The surface covered here is a patch of helices flanked by the strand at the target's N-terminus. It offers greasy side chains, several acids and a few lysines. The target is a helix-turn-helix DNA-binding domain protein from Fromanvirus, possibly one domain of it, and the binder is a nanobody. Every pose and every effect on binding below is a model's reasonable guess, not a measurement. Residues are numbered sequentially along each chain as shown.

Target sequence: MKVEKDVYGGWTIEMVWGDDLQGGPVTLTVRPTDPDNPPRGGISQTVLREINFTEAASSVRTVSSLYEGWEETLRSLSESSRLTDDYLTVLSAVYSDFTSKGGKKPLEHLQEITGKSNAAVKSHLWQATRRGLLARSPGRRSGSLTAKGEGILFELKLDK

Starting nanobody: QVQLVESGGGLVQAGGSLRLSCAASRRTSDDVTFAWFRQAPGKEREFVAKIYWDIGRTTYGDSVKGRFTISRDNAEYLVYLQMDSLKPEDTAVYYCAAIILIREGGSRYLQNYWGQGTQVTVSS

Structure prediction before any mutation:
Amino acid sequence: MKVEKDVYGGWTIEMVWGDDLQGGPVTLTVRPTDPDNPPRGGISQTVLREINFTEAASSVRTVSSLYEGWEETLRSLSESSRLTDDYLTVLSAVYSDFTSKGGKKPLEHLQEITGKSNAAVKSHLWQATRRGLLARSPGRRSGSLTAKGEGILFELKLDK
Amino acid sequence: QVQLVESGGGLVQAGGSLRLSCAASRRTSDDVTFAWFRQAPGKEREFVAKIYWDIGRTTYGDSVKGRFTISRDNAEYLVYLQMDSLKPEDTAVYYCAAIILIREGGSRYLQNYWGQGTQVTVSS
């Protein structure tokens, strides 16, 4: 997960989390908010002291809370035989939330909610990737929604 | 109750630019996500852009990426949508929306709001 925040004195920070969202970021970048007008004196110890890692970690958890609480919606959407973008997005959100919290058997978790076979769940996650809703990192068991997928999820939350 | 009010819509020629603003009637929490949606006649509502207020993270719909920029004014509690290189297919009613995370006494809940919309018309 990537977080970007404007901070003290005309600086922007970018923090990147790995798979463990309970820990701190694994990458930190500090750059001028306006690249044409960098703050005089450059990056200082004062700028670094103003970075609030506790607040940033809380904000990451706040953003991740939008992925929570979709299991009942997923169960409802699973009752249709149609592979809608809404179904595939919510399936991918439950997958992403479960794995981001250290869940060990994500396909079993999805089968339990949807009532579908292992092969069906695998096929549906592949379809979510093909439709540009889910992104998976090579060599990792986790994934995240794309911008398209996040837009659908956000709209579904707004309408609840 | 929070009310969202969009402004800055209007008529513009193709290739032109326009900036929309969204104002909230109250600032209840900075744990808020603001978004822009649009709906053209006869089409489904389409996601345009969103910004997570506190962390500054932005995401864009594929049809507007590279042309539109969502931003915020933290001091004035305003959200903007800068629309550049406008095309006739960008013609729609543009809606501001917000999801606010409220944390009170150990409880956590969401408040969801839609604005009334502002018309954007891009002529050939």
């Amino acid at each position: 997960m990537k977080v970007e925040k404007d901070v003290y004195g005309g600086w922007t920070i970018e923090m990147v989390w790995g798979d463990d969202l309970q820990g701190g970021p694994v990458t930190l970048t500090v750059r001028p908010t306006d690249p044409d007008n960098p703050p005089r004196g450059g990056i200082s110890q004062t700028v670094l002291r103003e970075i609030n890692f506790t607040e940033a970690a809380s904000s990451v958890r706040t953003v991740s809370s939008l992925y929570e609480g979709w299991e009942e919606t997923l169960r409802s959407l699973s009752e249709s035989s149609r592979l809608t973008d809404d179904y595939l997005t919510v399936l991918s959100a439950v997958y992403s939330d479960f794995t981001s919290k250290g869940g060990k058997k994500p396909l079993e978790h999805l089968q339990e909610i949807t009532g579908k076979s292992n092969a069906a769940v695998k096929s549906h996650l592949w379809q979510a990737t093909r439709r540009g809703l889910l992104a998976r990192s090579p060599g990792r068991r986790s994934g995240s929604l794309t911008a398209k997928g996040e837009g659908i999820l956000f709209e579904l939350k707004l309408d609840k | 109750q929070v009310q969202l009010v969009e402004s800055g819509g209007g008529l513009v020629q193709a290739g032109g630019s326009l900036r929309l603003s969204c104002a909230a009637s109250r600032r209840t929490s900075d744990d808020v996500t603001f978004a822009w949606f649009r709906q053209a006649p006869g089409k489904e509502r389409e996601f345009v852009a969103k910004i997570y207020w506190d962390i500054g993270r932005t995401t864009y719909g594929d049809s507007v990426k590279g042309r539109f920029t969502i931003s915020r004014d933290n001091a004035e509690y305003l959200v903007y949508l800068q629309m550049d290189s406008l095309k006739p297919e960008d013609t729609a009613v543009y809606y501001c929306a917000a999801i606010i995370l409220i944390r009170e006494g150990g409880s956590r809940y969401l408040q969801n709001y839609w604005g009334q919309g502002t018309q954007v018309t891009v002529s050939s």

In the starting pose, the nanobody's framework Phe37 and CDR3 residues Ala97 and Ile99 lie against the target's Leu158, and Phe37 and Ile99 also reach Phe154. The nanobody's Arg45 pairs with the target's Glu155 and Asp159, and its Lys50 with Glu150. CDR2 extends to the strand, where the nanobody's Asp54 pairs with the target's Lys5 and its Ile55 touches Val3. This nanobody is the first incumbent, and each change is judged against the incumbent of its moment.

Relative to the incumbent, is the D31N variant a tighter or a looser binder of the target? Looser, by prediction, and plainly so; the incumbent stays. Position 31 is in CDR1, where the nanobody's Asp31 rests against the target's Thr62. With Asn31 the model gives no pose it trusts, so no replacement contact can be read. The change removes a negative charge at nearly constant size, so the charge may matter here, though no positive partner is seen.

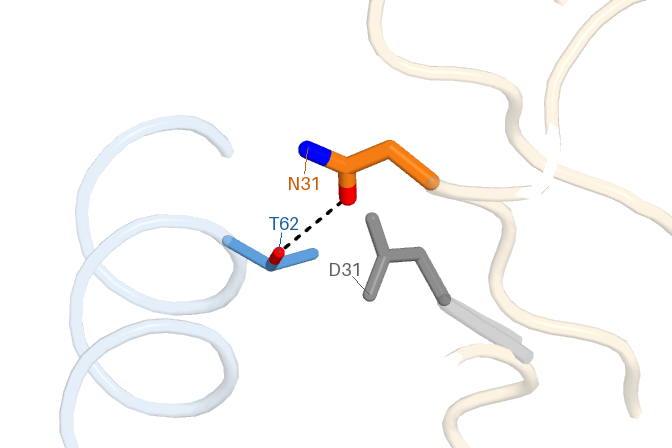
Close-up of D31N, with the old side chain in gray, the new one in orange and the target's Thr62 in blue. Here and below, any dashes link polar atoms that lie close in one sampled model; the description keeps to bonds found in a majority of the models.

If you can, please tell me: with the D54W variant, does the binder become more sticky toward the target, less sticky, or neither? Much less sticky, the model predicts, so the incumbent stays. The nanobody's Asp54, in CDR2, forms a salt bridge with the target's Lys5 and a hydrogen bond to Ser59, although the target's Glu55, a like charge, is also close. The Trp54 variant has no reliable pose. A likely reason is that a large, uncharged ring cannot replace the salt bridge to Lys5.

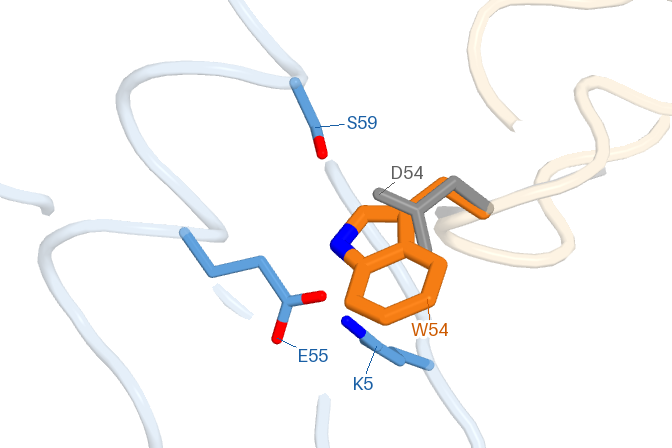
Close-up of D54W, the variant laid onto the earlier design's pose, with the target's Lys5, Glu55 and Ser59.

Is A35G harmful or helpful? Helpful, apparently: the predicted gain is large, and the Gly35 design becomes the incumbent. Position 35 is in CDR1, facing the target's Phe154. Ala35 makes contact with that ring, while Gly35 hardly meets it. Elsewhere, the nanobody's Phe47 now reaches Phe154 as well, and its Thr59 touches the target's Ala147 and hydrogen-bonds to Glu150. Perhaps the smaller residue leaves room for its neighbors to settle closer.

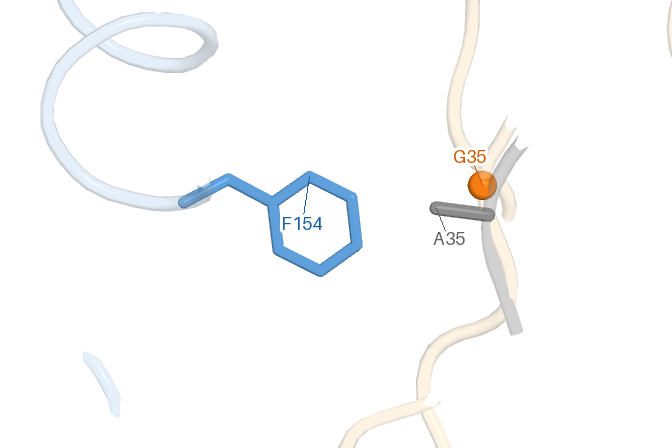
Close-up of A35G beside the target's Phe154.

Characterise the binding outcome of G56V. Essentially unchanged binding is predicted, and the incumbent keeps Gly56. This CDR2 position has no lasting contact with the target before the change, and Val56 finds none after it. A side chain that meets nothing gives little reason to expect a difference.

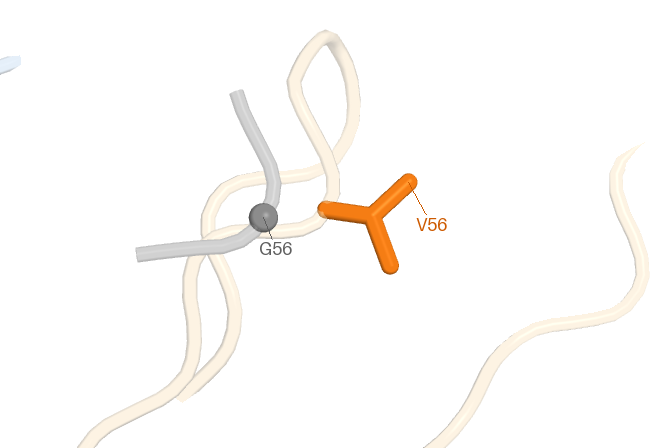
Close-up of G56V, with no target residue close enough to be drawn.

Relative to the incumbent, is the D31E variant a tighter or a looser binder? Tighter, by prediction, and plainly so; the design with Glu31 and Gly35 is the new incumbent. The contacts don't explain the gain, since Asp31 touches the target's Thr62 and Glu31 holds no stable contact at all. What can be said is that Glu keeps the negative charge that Asn, the other residue tried here, gives up. That fits a preference for an acid at this position, without showing where it comes from.

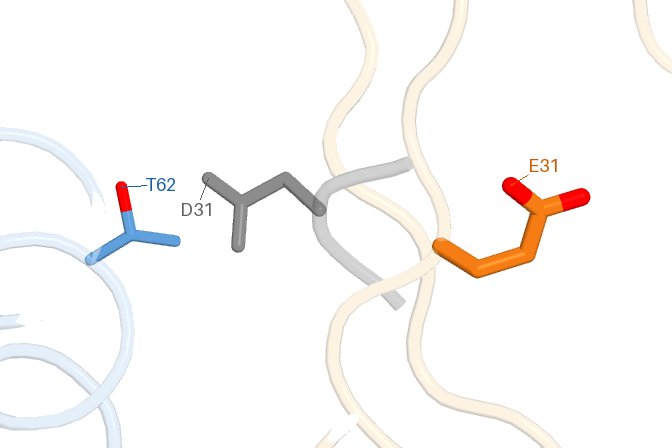
Close-up of D31E near the target's Thr62.

If you can, please tell me: with the I55T variant, is the binder more sticky, less sticky, or neither? Much less sticky, by prediction, and the incumbent stays. The nanobody's Ile55, in CDR2, sits against the target's Val3 and Val63, bridging the strand and a helix. Thr55 keeps neither contact, and the nanobody's Thr59 also loses its touch on the target's Glu150. Thr is smaller and more polar than Ile, which probably suits this greasy spot poorly.

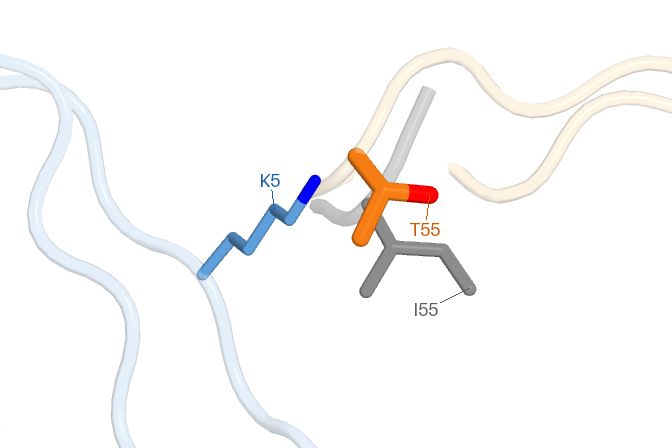
Close-up of I55T, the old binder laid onto the new pose, with the target's Lys5.

Is I55L harmful or helpful? Neither, apparently: predicted binding is about the same, so Ile55 stays in the incumbent. Leu55 keeps the contacts with the target's Val3 and Val63 and adds one with Ser59. Leu and Ile are equally greasy and alike in size, which likely explains why one can stand in for the other.

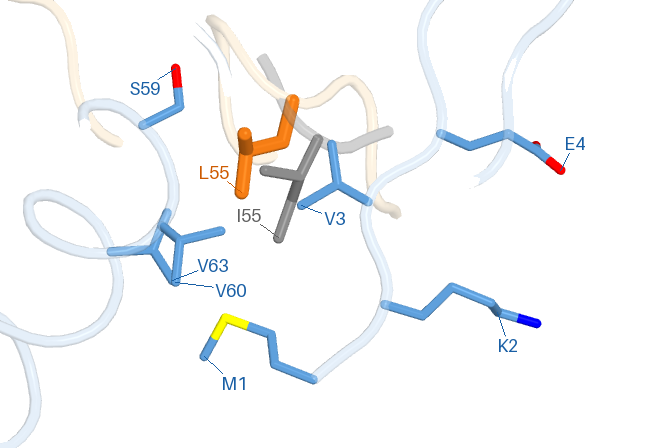
Close-up of I55L among the target's Met1, Lys2, Val3, Glu4, Ser59, Val60 and Val63.

Characterise the binding outcome of N112E. Severely impaired binding is predicted, and the incumbent stays. Asn112 is in CDR3, where its side chain hydrogen-bonds to the backbone of the target's Lys157 and lies against Leu158. Glu112 still touches Leu158 and gains a salt bridge with Lys157, but the hydrogen bond to the backbone is gone. The nanobody's Thr59 also loses its contact with Glu150. The new salt bridge evidently doesn't make up the difference in the model, perhaps because the lost hydrogen bond matters more.

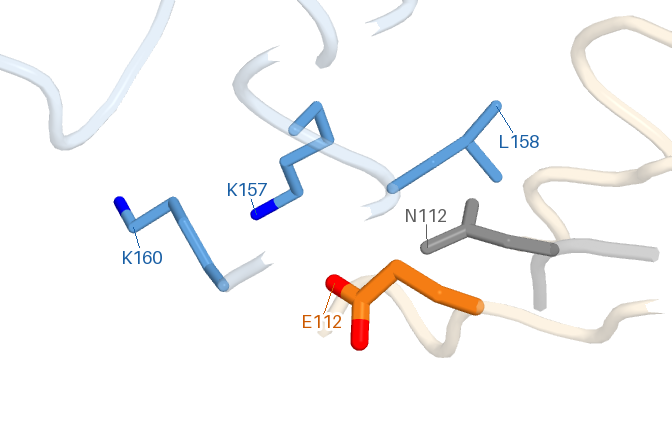
Close-up of N112E with the target's Lys157, Leu158 and Lys160.

Relative to the incumbent, is the G35A variant a tighter or a looser binder? Much looser, by prediction, and the incumbent keeps Gly35. This puts back the starting residue, now in a nanobody that carries Glu31. Ala35 regains its contact with the target's Phe154, yet the nanobody's Phe47 loses that same ring, Lys50 loses its packing against Glu150, and Ile55 exchanges Val63 for Ser59. The nanobody's Arg108 does gain a salt bridge with Glu68, while its Arg103 comes near the target's Arg61, a like charge. As before, the smaller residue goes with better contact by Phe47, which suggests that space is worth more here than one extra methyl group.

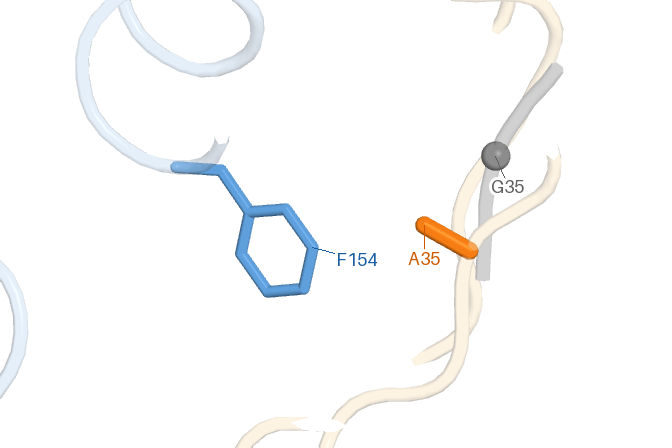
Close-up of G35A beside the target's Phe154.

If you can, please tell me: with the G35I variant, is the binder more sticky, less sticky, or neither? Much less sticky, the model predicts; the incumbent stays. No trustworthy pose comes back for Ile35, so its contacts can't be compared with the slight touch Gly35 makes on the target's Phe154. Ile is far bulkier than Gly, and crowding is the likely trouble.

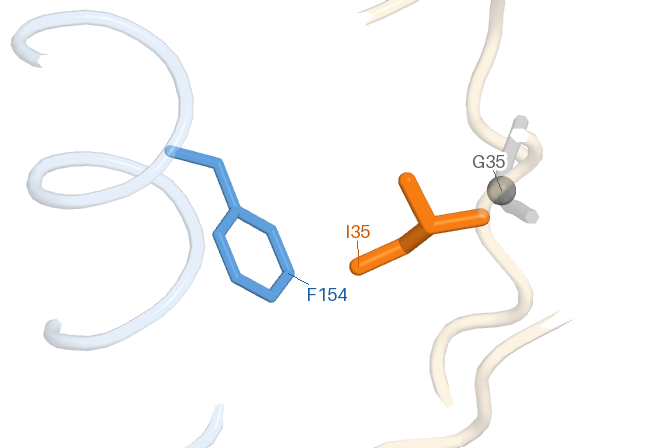
Close-up of G35I beside the target's Phe154.

Is R108K harmful or helpful? Neither, apparently; predicted binding is about equal, and Arg108 stays. In the incumbent, this CDR3 side chain only grazes the target's Ser58 and Thr62. Lys108 has no lasting contact, and the nanobody's Ile55 drops Val63. Both residues are positively charged, and so little was being held here that little seems to be lost.

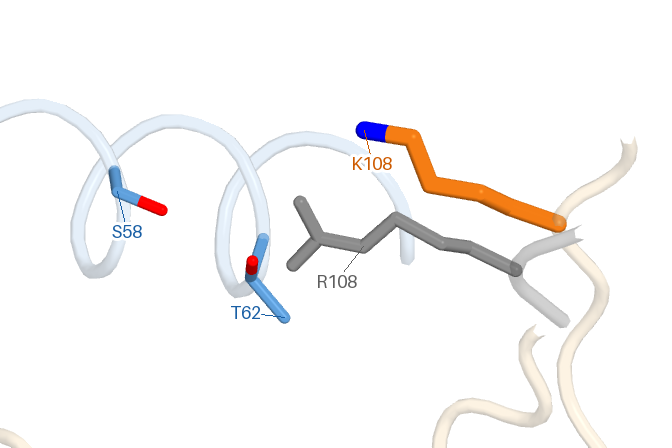
Close-up of R108K near the target's Ser58 and Thr62.

Characterise the binding outcome of N112S. Unchanged binding, more or less, is predicted, and the incumbent keeps Asn112. Ser112 is smaller, but its side chain still hydrogen-bonds to the backbone of the target's Lys157 and still touches Leu158. Both contacts survive, whereas Glu112 keeps only the one with Leu158. This supports the idea that a small, uncharged polar group is what serves here.

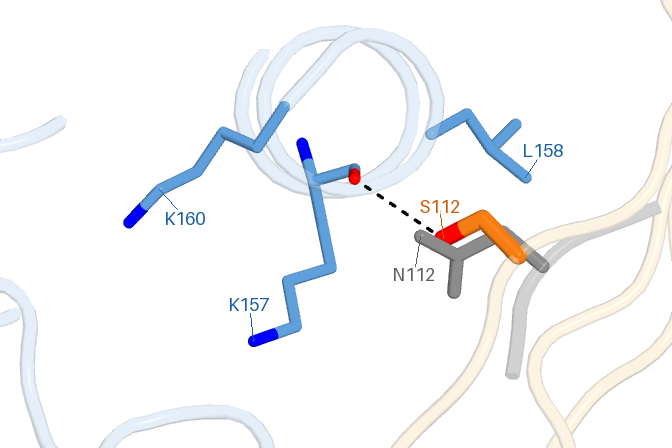
Close-up of N112S with the target's Lys157, Leu158 and Lys160.

Relative to the incumbent, is the G56V variant a tighter or a looser binder? The same change was tried earlier, when residue 31 was still Asp; now it is Glu. Tighter this time, by prediction, and plainly so; the design with Glu31, Gly35 and Val56 becomes the incumbent. Val56 now lies against the target's Lys2 and Glu4, and its backbone hydrogen-bonds with the backbone of Lys2. The nanobody's Ile55 also gains Val60, while Lys50 loses its packing against Glu150. The added contact with the strand probably helps. Whether Glu31 makes it possible, or the model simply settled on a different pose, can't be told.

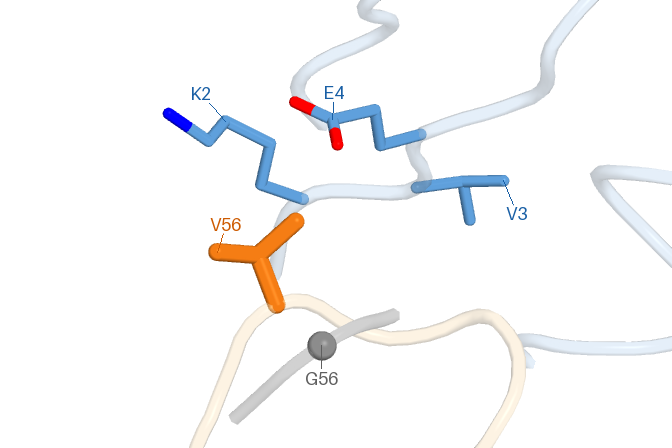
Close-up of G56V, the old binder laid onto the new pose, with the target's Lys2, Val3 and Glu4.

If you can, please tell me: with the T59S variant, is the binder more sticky, less sticky, or neither? Less sticky, by prediction, and the incumbent stays. The nanobody's Thr59, in CDR2, rests against the target's Ala147. Ser59 loses that contact and only brushes Glu150. Ser lacks the methyl group of Thr, so it has less to offer a greasy neighbor like Ala147.

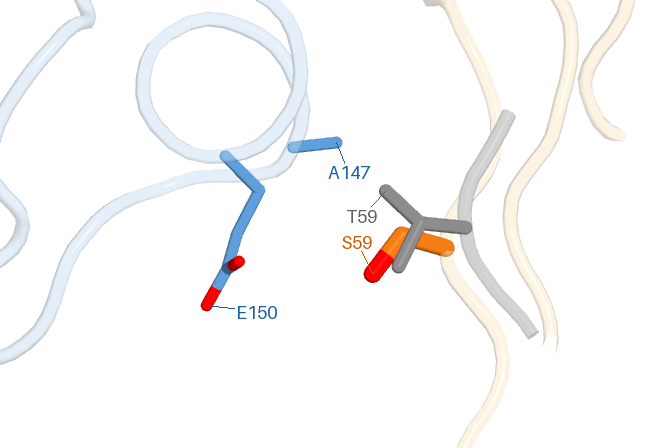
Close-up of T59S with the target's Ala147 and Glu150.

Is Y52V harmful or helpful? Harmful, apparently, by a plain margin in the prediction; Tyr52 stays. In CDR2, the nanobody's Tyr52 touches the target's Val63 and hydrogen-bonds to Tyr67. Val52 keeps Val63 but has no polar group with which to hold Tyr67. Around it, the nanobody's Lys50, Arg57 and Thr59 all gain contacts with the target's Glu150, while Val32 loses Thr62 and Ile55 loses Met1 and Val60. The lost hydrogen bond is the simplest reason, though so many other shifts leave it uncertain.

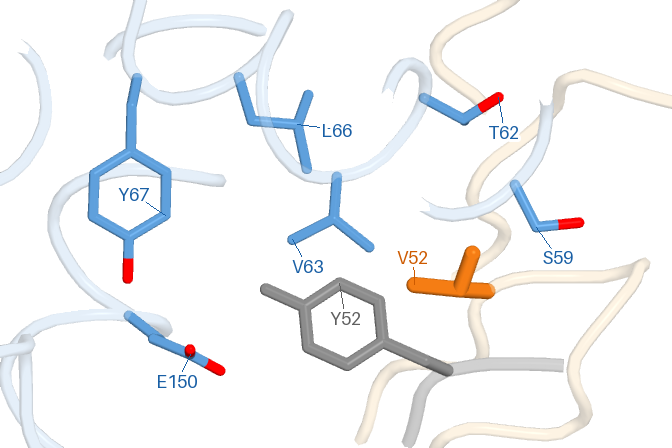
Close-up of Y52V with the target's Ser59, Thr62, Val63, Leu66, Tyr67 and Glu150.

Characterise the binding outcome of V56E. Impaired binding is predicted, and the incumbent keeps Val56. Glu56 loses both the backbone hydrogen bond with the target's Lys2 and the contacts with Lys2 and Glu4. The nanobody's Asp54 also loses its salt bridge with Lys5, and Ile55 loses Val60. In return, Val32 and Tyr52 reach Leu66 and Arg57 pairs with Glu150. One plausible cause is that a negative charge sits poorly near the target's Glu4.

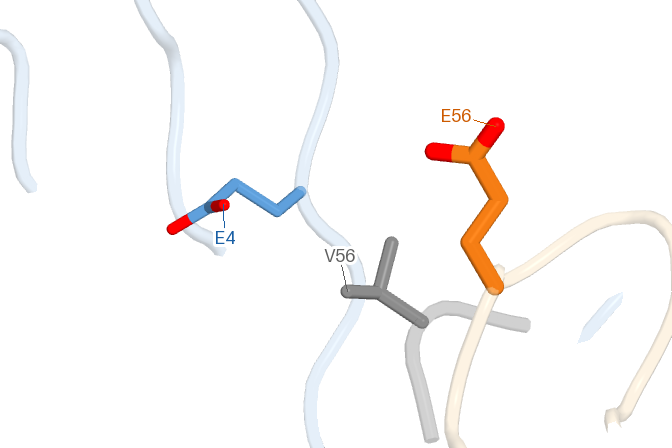
Close-up of V56E, the old binder laid onto the new pose, with the target's Glu4.

The best design overall is therefore the one carrying D31E + A35G + G56V, predicted to bind far better than the starting nanobody, in a pose the model holds with confidence.

Best design: QVQLVESGGGLVQAGGSLRLSCAASRRTSDEVTFGWFRQAPGKEREFVAKIYWDIVRTTYGDSVKGRFTISRDNAEYLVYLQMDSLKPEDTAVYYCAAIILIREGGSRYLQNYWGQGTQVTVSS

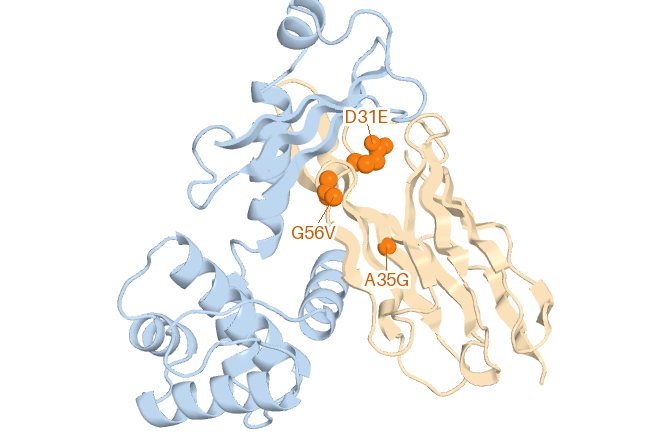
The whole final complex, with the target in pale blue, the binder in pale orange and the side chains that differ from the start as orange spheres.

What does this target want from a binder? Around its Phe154, the predictions favor Gly at the nanobody's position 35: Ala is much weaker in both comparisons, and Ile fares badly too. Phe37, Phe47 and Ile99 supply the greasy contact with that ring, though none of them was varied. Against Val3 and Val63, position 55 needs a greasy side chain of middling size; Ile and Leu serve equally, and Thr does not. Tyr is favored over Val at position 52, and Thr over Ser at 59.

At the backbone of Lys157, position 112 wants a small, uncharged side chain that can hydrogen-bond, either Asn or Ser, and Glu is best avoided. Near Lys5, Asp54 is worth keeping, and Trp is a poor exchange. Position 31 favors an acid, Glu above Asp, for reasons the contacts leave open. Val56 is favored along the N-terminal strand, but its benefit appears only in the design that already has Glu31, and Glu56 is disfavored. Position 108 tolerates either Arg or Lys. Arg45 and Lys50 face the target's acids in the final pose, a sensible match of charge that no trial here puts to the test.